The nanobody covered a mixed surface on its target, a sensor histidine kinase domain from Actinomycetes. One part of this surface was the side of a helix, where greasy residues and a tyrosine sat beside a glutamine and a glutamate. The other was a set of neighbouring strands, one of which offered its backbone for pairing. Everything reported here, structures and outcomes alike, was computed by models, and no effect has been tested at the bench. Numbering runs sequentially along each chain.

Target sequence: MAEAGVYVRLEVSGPAGATPPPAVELTGYRIIQESLTNVLRHGGARQATVHVRWEPDGVLITVTNPLTAPPTGEGGSGIPGMRDRVLALGGEFAAGPVSCAAFEVRAHLPIKGPS

Starting nanobody: QVQLQESGGGLVQAGGSLRLSCAASGTSFSYHVGGWYRQAPGKQREWVAGIFIDGLLLYADFVKGRFTISRDNAKNTVFLQMNSLKPEDTAVYYCNRYRILLIYGSGPWGKGTQVTVSS

Computed backbone of the complex, before any changes:
């Protein structure tokens, strides 16, 4: 039990080799970290899927986990912090149930585009 | 710059255990995940486990409780305790600064440490 962490199906898609700017990489790391911490903190299954999709103009990060009880602790979810960081980069953020059995955090982080 | 060096591999019978070590020098793991990867002959390198700066532990689903990642902050060392080893676990094991947005970690890769599990 104490030796268990989060069991993650990690999937990365899109053009390999793009190196994100440091701010995008840090924000992506924190989105994933806080989302997986919520998986551990709020009980239920310790499983999640993390999908990172590279696009020419950004990176889409999706963290999906089994639906847990609604957040009841202050600051326990970290969702407002995640949203603020994504919006500060000009990105798009959404978090919430995507079905009766699943919760999803989705963040699109722009990378200065081809123009 | 963080330098990571693998050790602890060897030959073990199925069902046995090994403990891999990854010593870091230079800066700390403060920004990135320390992580373990493996590559069997003729196969793609695959992620095994990672540990975030705050201590959050991550495992590929094939690990299923057999491996445990840990860190000794005082020694700036990351470990992979491998129990219940199977012949399928035979591979060269690598550690790297796991950049979770990059599928293959950040190169360059070291020589790794060979784990061989006999049936």
């Amino acid at each position: 039990m104490a030796e268990a962490g989060v069991y993650v199906r990690l999937e990365v898609s899109g053009p390999a080799g793009a190196t994100p700017p440091p701010a995008v990489e840090l924000t992506g790391y924190r989105i994933i970290q806080e989302s997986l911490t919520n998986v551990l903190r709020h009980g239920g299954a310790r499983q999640a899927t993390v999908h990172v999709r590279w696009e020419p103009d950004g990176v889409l990060i999706t963290v999906t986990n089994p639906l847990t009880a609604p957040p009841t602790g202050e600051g326990g979810s970290g969702i407002p912090g995640m949203r603020d960081r994504v919006l500060a980069l000009g990105g798009e953020f959404a978090a919430g149930p995507v079905s009766c059995a699943a919760f999803e955090v989705r963040a699109h982080l722009p990378i200065k585009g081809p123009s | 710059q963080v330098q990571l060096q693998e050790s602890g591999g060897g030959l073990v019978q199925a069902g046995g255990s090994l403990r891999l070590s990854c010593a870091a020098s230079g800066t700390s793991f403060s920004y990135h995940v320390g992580g373990w990867y493996r590559q069997a002959p003729g196969k793609q390198r695959e992620w095994v486990a990672g540990i975030f700066i705050d201590g959050l532990l991550l495992y590929a689903d094939f690990v299923k409780g057999r491996f445990t990642i840990s860190r000794d902050n005082a020694k700036n060392t990351v470990f992979l305790q491998m129990n219940s080893l199977k012949p399928e676990d035979t591979a060269v094991y690598y550690c790297n600064r796991y950049r979770i947005l990059l599928i293959y970690g950040s190169g360059p890769w070291g020589k790794g440490t060979q784990v061989t599990v006999s049936s």

In the starting model, CDR2 of the binder did much of the work. Its F52 lay against Y29, I32 and Q33 of the target helix, D54 hydrogen-bonded to Q33, and L56 and L58 met L36. The backbones of L57 and Y59 paired with the target strand at V6 and V8. In CDR3, R99 formed a salt bridge with E25, while I100, L101 and I103 covered greasy residues.

The first mutant, F52→L + I100→D + L101→W, showed little change in predicted binding, and the parent was kept. L52 touched only Q33, and D100 came close to the like-charged E25 of the target. W101 gave up V52 and W54 but reached G28, Y29 and I32. The pose shifted and the R99 salt bridge was lost. The broad tryptophan surface may have offset the charge repulsion, though the swaps were not separated.

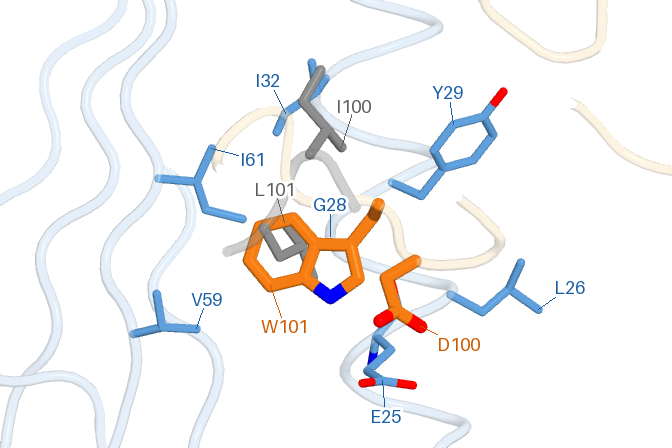
Close-up of L101→W and I100→D, with the old side chains in gray, the new ones in orange and target residues including E25, Y29, I32 and I61 in blue. Each close-up shows one of several predicted models, with close polar atoms joined by dashes; a bond that most other predictions lack is treated as absent in the text.

The mutant F52→W + D54→W + I103→L was a much poorer predicted binder, so the parent stayed. F52 had covered Y29, I32 and Q33, D54 had bonded to Q33, and I103 had rested on V12. None of the new side chains could be placed reliably, so their contacts cannot explain the loss. Two bulky tryptophans may simply have been too large for this part of CDR2.

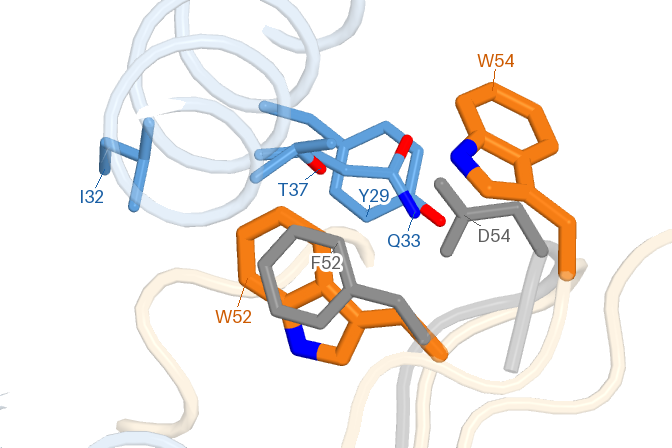
Close-up of F52→W and D54→W near target residues Y29, I32, Q33 and T37.

With F52→I + L57→W + Y59→I, predicted binding was about level with the parent, which was retained. I52 kept Y29 and Q33 but lost I32. W57 spread over E3, A4, G5 and Y7 while its backbone still paired with V6, and I59 kept Y7 but only one of its two backbone bonds. The large new contact at 57 probably compensated for the smaller losses.

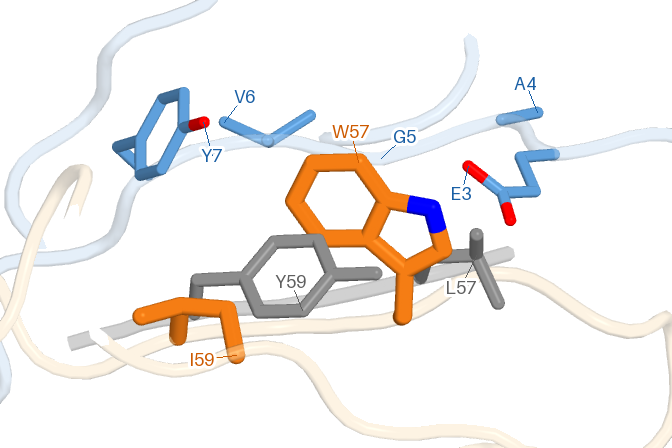
Close-up of L57→W and Y59→I beside target residues E3, A4, G5, V6 and Y7.

The mutant F52→L + L57→M + L58→E was predicted to bind far more weakly, and it was set aside. In the parent, L58 sat between the greasy V8 and L36 of the target. The new side chains had no dependable placement. Putting a charged glutamate where leucine had met greasy residues is a likely cause, but the other two swaps cannot be excluded.

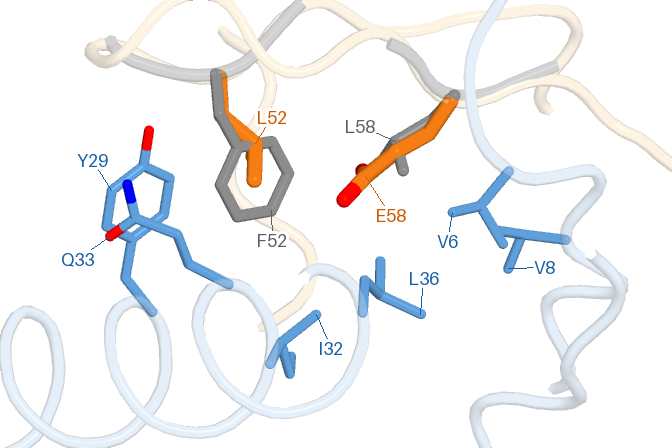
Close-up of F52→L and L58→E near target residues V6, V8, Y29, I32, Q33 and L36.

For Y59→W + I100→A + L102→Q, the prediction hardly moved, and the parent remained. W59 kept both backbone bonds and added contact with G5 and V6 to that with Y7. The smaller A100 met Y29 instead of I32, and residue 102 had only marginal contact before and after. Wider contact at 59 may have balanced the trimmed side chain at 100.

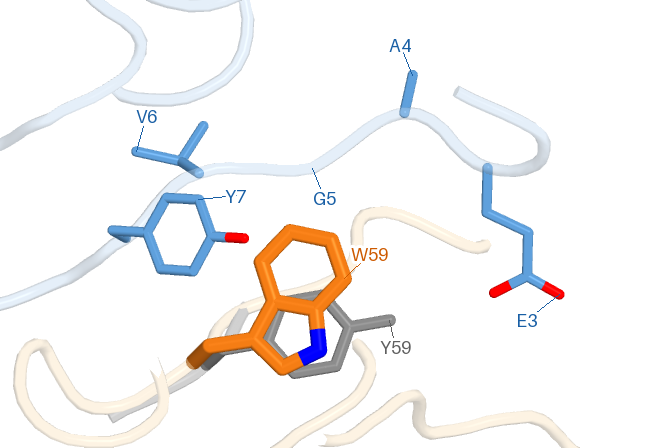
Close-up of Y59→W against target residues E3, A4, G5, V6 and Y7.

The mutant Y31→N + F52→L gave a predicted gain and became the new parent. Residue 31, in CDR1, had no steady contact with the target in either form. L52 still met Y29 and Q33 but no longer reached I32. The contacts therefore do not explain the improvement, and neither swap can be credited alone.

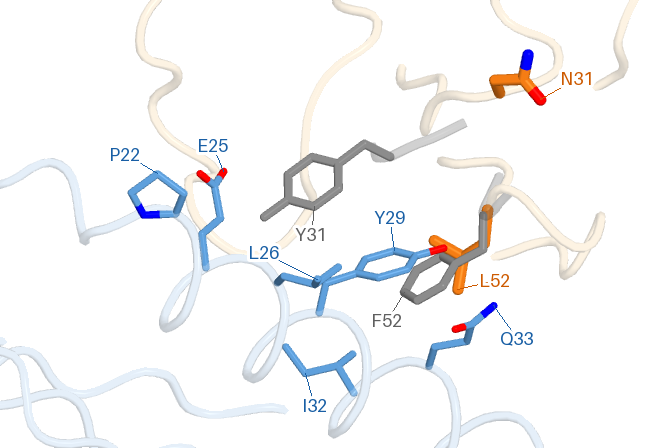
Close-up of F52→L and Y31→N near target residues P22, E25, L26, Y29, I32 and Q33.

On this parent, Y59→I + R99→E + Y104→V left predicted binding much the same, and nothing was carried forward. I59 kept Y7 and both backbone bonds. E99 replaced a salt bridge to E25 with a like charge nearby, and V104 lost the contact Y104 had made with A16. The backbone of L57 gained a bond to A4, but whether this paid for the losses is unclear.

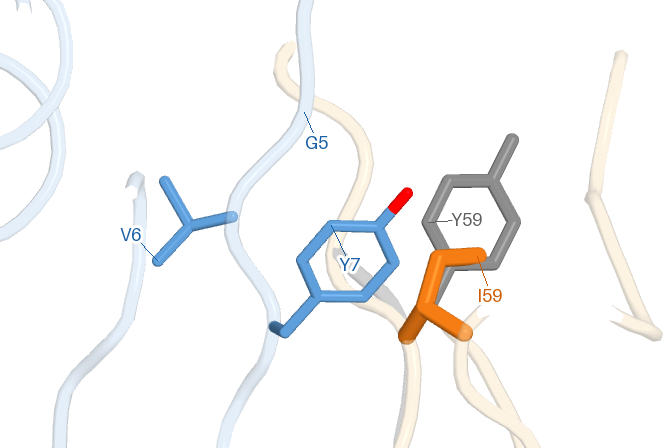
Close-up of Y59→I beside target residues G5, V6 and Y7.

The mutant L56→Q + L57→N + L102→K brought a large predicted loss and was not kept. Q56 exchanged L36 for L40 and a hydrogen bond to T37. N57 gained a hydrogen bond to E3 and kept its backbone bond to V6. K102 lost W54 and was left with only slight contact around G17, A18 and T19. Three leucines had become polar or charged, and the lost greasy contact probably outweighed the new hydrogen bonds.

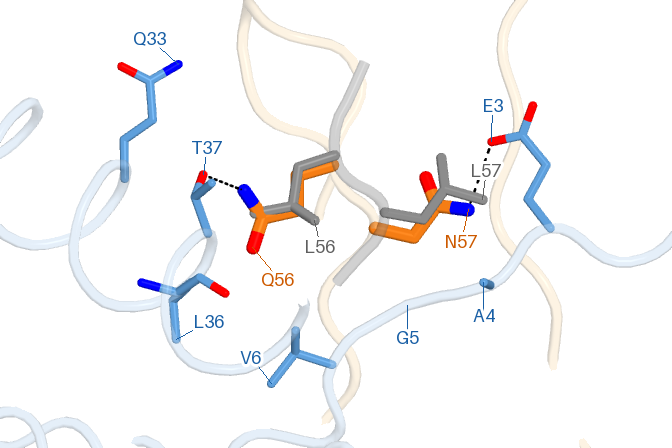
Close-up of L56→Q and L57→N near target residues E3, A4, G5, V6, Q33, L36 and T37.

With D54→S + L57→T + G105→I, there was no clear predicted change, and the parent stood. S54 preserved the hydrogen bond to Q33, T57 preserved the backbone bond to V6, and residue 105 stayed clear of the target. A backbone bond between D61 of the binder and V8 disappeared. The preserved bonds fit the level result.

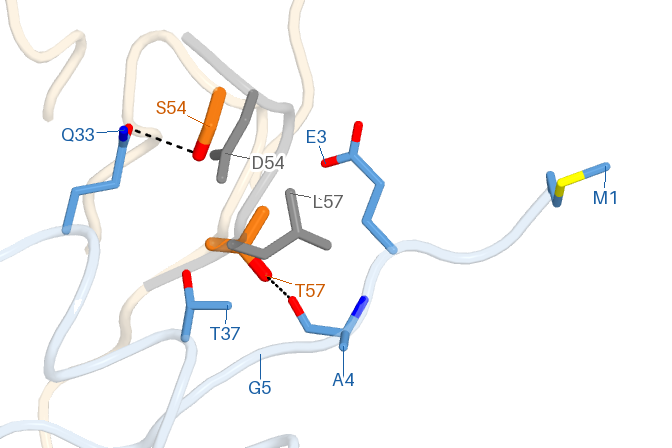
Close-up of L57→T and D54→S near target residues M1, E3, A4, G5, Q33 and T37.

The mutant N31→Y + D54→S was again predicted to bind about as well as the parent, which was kept. Y31 made no steady contact. S54 held its hydrogen bond to Q33 and added a backbone bond and close contact with the same residue. Serine, though smaller and uncharged, can still hydrogen-bond, which may be why it was tolerated.

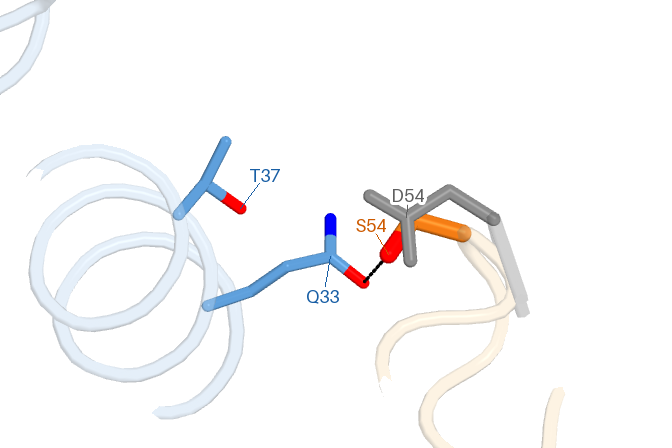
Close-up of D54→S facing target residues Q33 and T37.

Predicted binding was weaker for L52→F + L57→T, and the parent was retained. F52 regained I32 beside Y29 and Q33, and T57 kept its backbone bond to V6. L101 gained W54, while D61 lost its backbone bond to V8. The contacts do not settle which change did the harm.

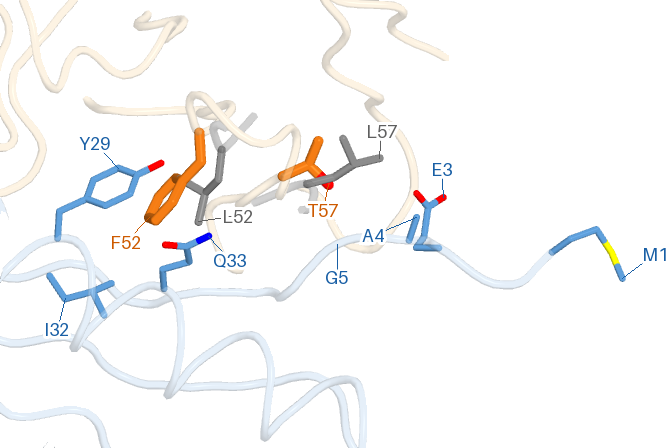
Close-up of L52→F and L57→T near target residues M1, E3, A4, G5, Y29, I32 and Q33.

The mutant N31→Y + D54→S + L58→I was a better predicted binder and became the parent. Its first two swaps had made little difference as a pair on the same parent, so the gain points to L58→I in their company. Yet I58 kept V8 and lost L36, and V33 lost Y29. Isoleucine is as greasy as leucine and similar in size, but the contacts do not show why it was preferred.

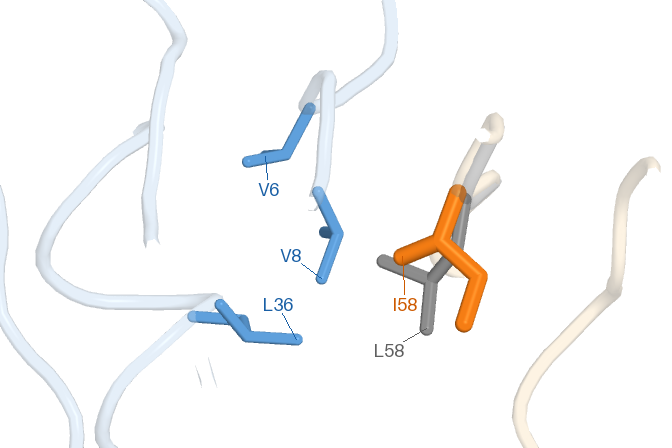
Close-up of L58→I near target residues V6, V8 and L36.

The swaps I53→S + L57→G + Y59→H were expected to hurt binding, and the parent was kept. S53 retained the backbone bond to Y29 but replaced side-chain packing with a hydrogen bond. G57 lost its contact with E3, and H59 met Y7 without either backbone bond. K64 gained Y7, while S54 lost its packing against Q33. Smaller or more polar side chains probably weakened this edge, though no single swap was isolated.

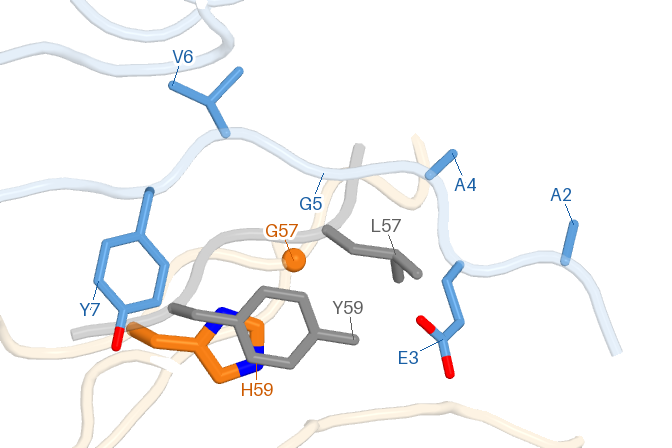
Close-up of Y59→H and L57→G beside target residues A2, E3, A4, G5, V6 and Y7.

For G34→D + L52→F + Y98→F, predicted binding was stronger, and all three swaps were carried forward. F52 now covered Y29, I32, Q33 and L36. Residue 34 made no steady contact, and F98 lost only a marginal touch with L10. L56 gained Q33, and R99 gained T19 and E25, whereas I53 lost packing with Y29 and S54 lost its backbone bond and packing with Q33. The larger aromatic ring at 52 may have helped, but the gain belongs to the combination.

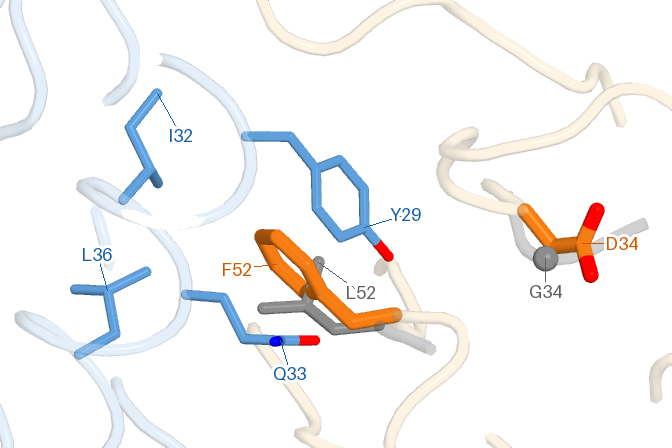
Close-up of L52→F and G34→D near target residues Y29, I32, Q33 and L36.

The mutant I58→L + L101→F was a poorer predicted binder, and the parent stayed. L58 recovered L36 alongside V8. F101 gained E25 and I32 but lost V52 and its backbone bond to W54. F52 also lost L36, and R99 lost its packing against T19 and E25. The bulkier ring at 101 may have disturbed its neighbours, but the return to leucine at 58 could have contributed.

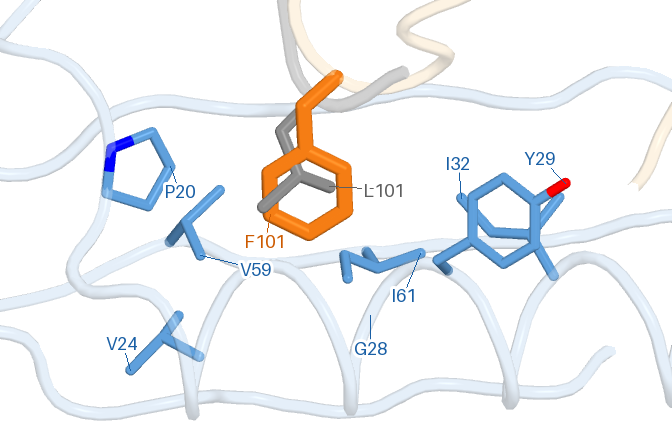
Close-up of L101→F near target residues P20, V24, G28, Y29, I32, V59 and I61.

With Y31→T + S54→I + Y59→K came a predicted loss, so the parent was kept. T31 still met L26 and Y29. I54 packed against Q33 but lost the hydrogen bond, and K59 kept both backbone bonds and Y7 while losing G5. F98 gained L10, but F52 lost I32, I53 its backbone bond to Y29, and L56 its contact with Q33. Isoleucine's side chain cannot hydrogen-bond, a plausible part of the cause.

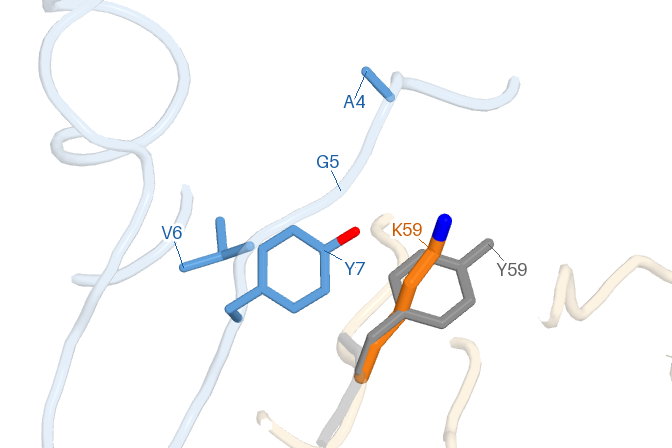
Close-up of Y59→K near target residues A4, G5, V6 and Y7.

The mutant F52→G + L56→Y + Y59→W was predicted to bind much more weakly, and the parent was kept. G52 lost all steady contact with Y29, I32, Q33 and L36. Y56 kept L36 but not Q33, and W59 kept Y7 and the bond to V8 but lost G5 and the bond to V6. L101 gained E25 but lost its backbone bond to W54, R99 lost T19, and I103 lost V52. Glycine has no side chain to cover the helix, which probably accounts for part of the loss.

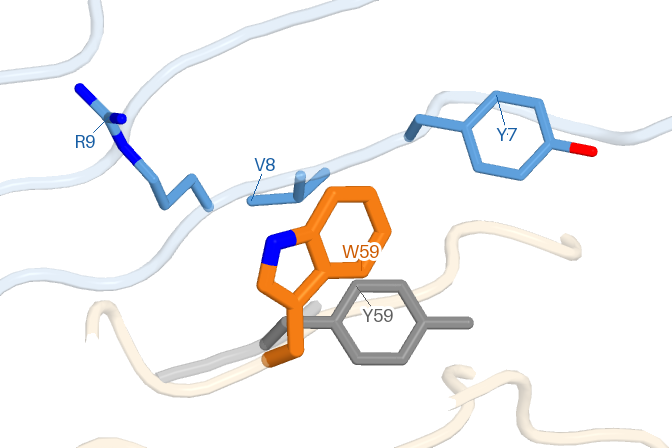
Close-up of Y59→W near target residues Y7, V8 and R9, with the old binder laid onto the new pose.

The best design overall was therefore the parent that carried G34→D, D54→S, L58→I and Y98→F relative to the start, with Y31 and F52 back in their original forms. Its predicted binding was much stronger than that of the starting nanobody.

Final nanobody: QVQLQESGGGLVQAGGSLRLSCAASGTSFSYHVDGWYRQAPGKQREWVAGIFISGLLIYADFVKGRFTISRDNAKNTVFLQMNSLKPEDTAVYYCNRFRILLIYGSGPWGKGTQVTVSS

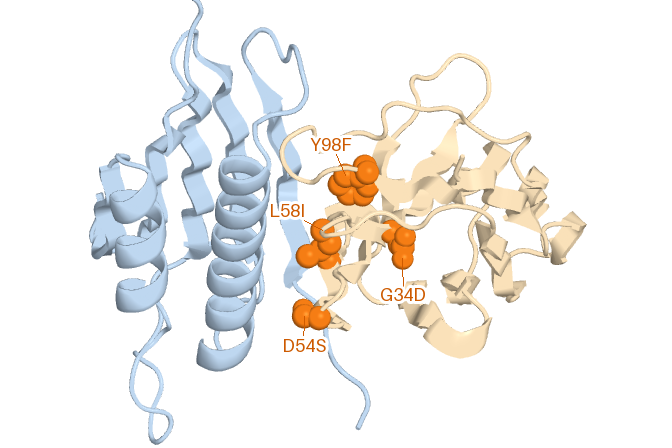
The whole final complex, with the target in pale blue, the binder in pale orange and the side chains that differ from the start as orange spheres.

Taken together, the predictions favor a binder that covers the target helix with greasy side chains and pairs its backbone with the strand at V6 and V8. At 52, phenylalanine or leucine could serve, depending on the accompanying residues; phenylalanine covered Y29, I32, Q33 and L36 in the best design. Tryptophan and glycine there appeared only in much weaker combinations. At 54, a small residue able to hydrogen-bond to Q33 was favored, with serine at least matching aspartate.

Position 58 called for a greasy side chain, with the clearest support for isoleucine against V8; glutamate appeared in a mutant with a large predicted loss. Leucine remained the choice at 56 and 57, although 57 tolerated tryptophan or threonine in some combinations. At 59, the backbone bonds mattered more clearly than any one side chain, since tyrosine, isoleucine and tryptophan could all be accommodated in some settings.

In CDR3, L101 suited the greasy patch around V52 and I61. R99 offered a sensible opposite charge to E25, but its salt bridge was not shown to be essential, as mutants without it could hold level. The main things to avoid were polar replacements for several leucines at once, oversized side chains crowded into CDR2, and loss of side-chain cover at 52. Because most swaps were made together, these remain cautious preferences, not rules for each residue.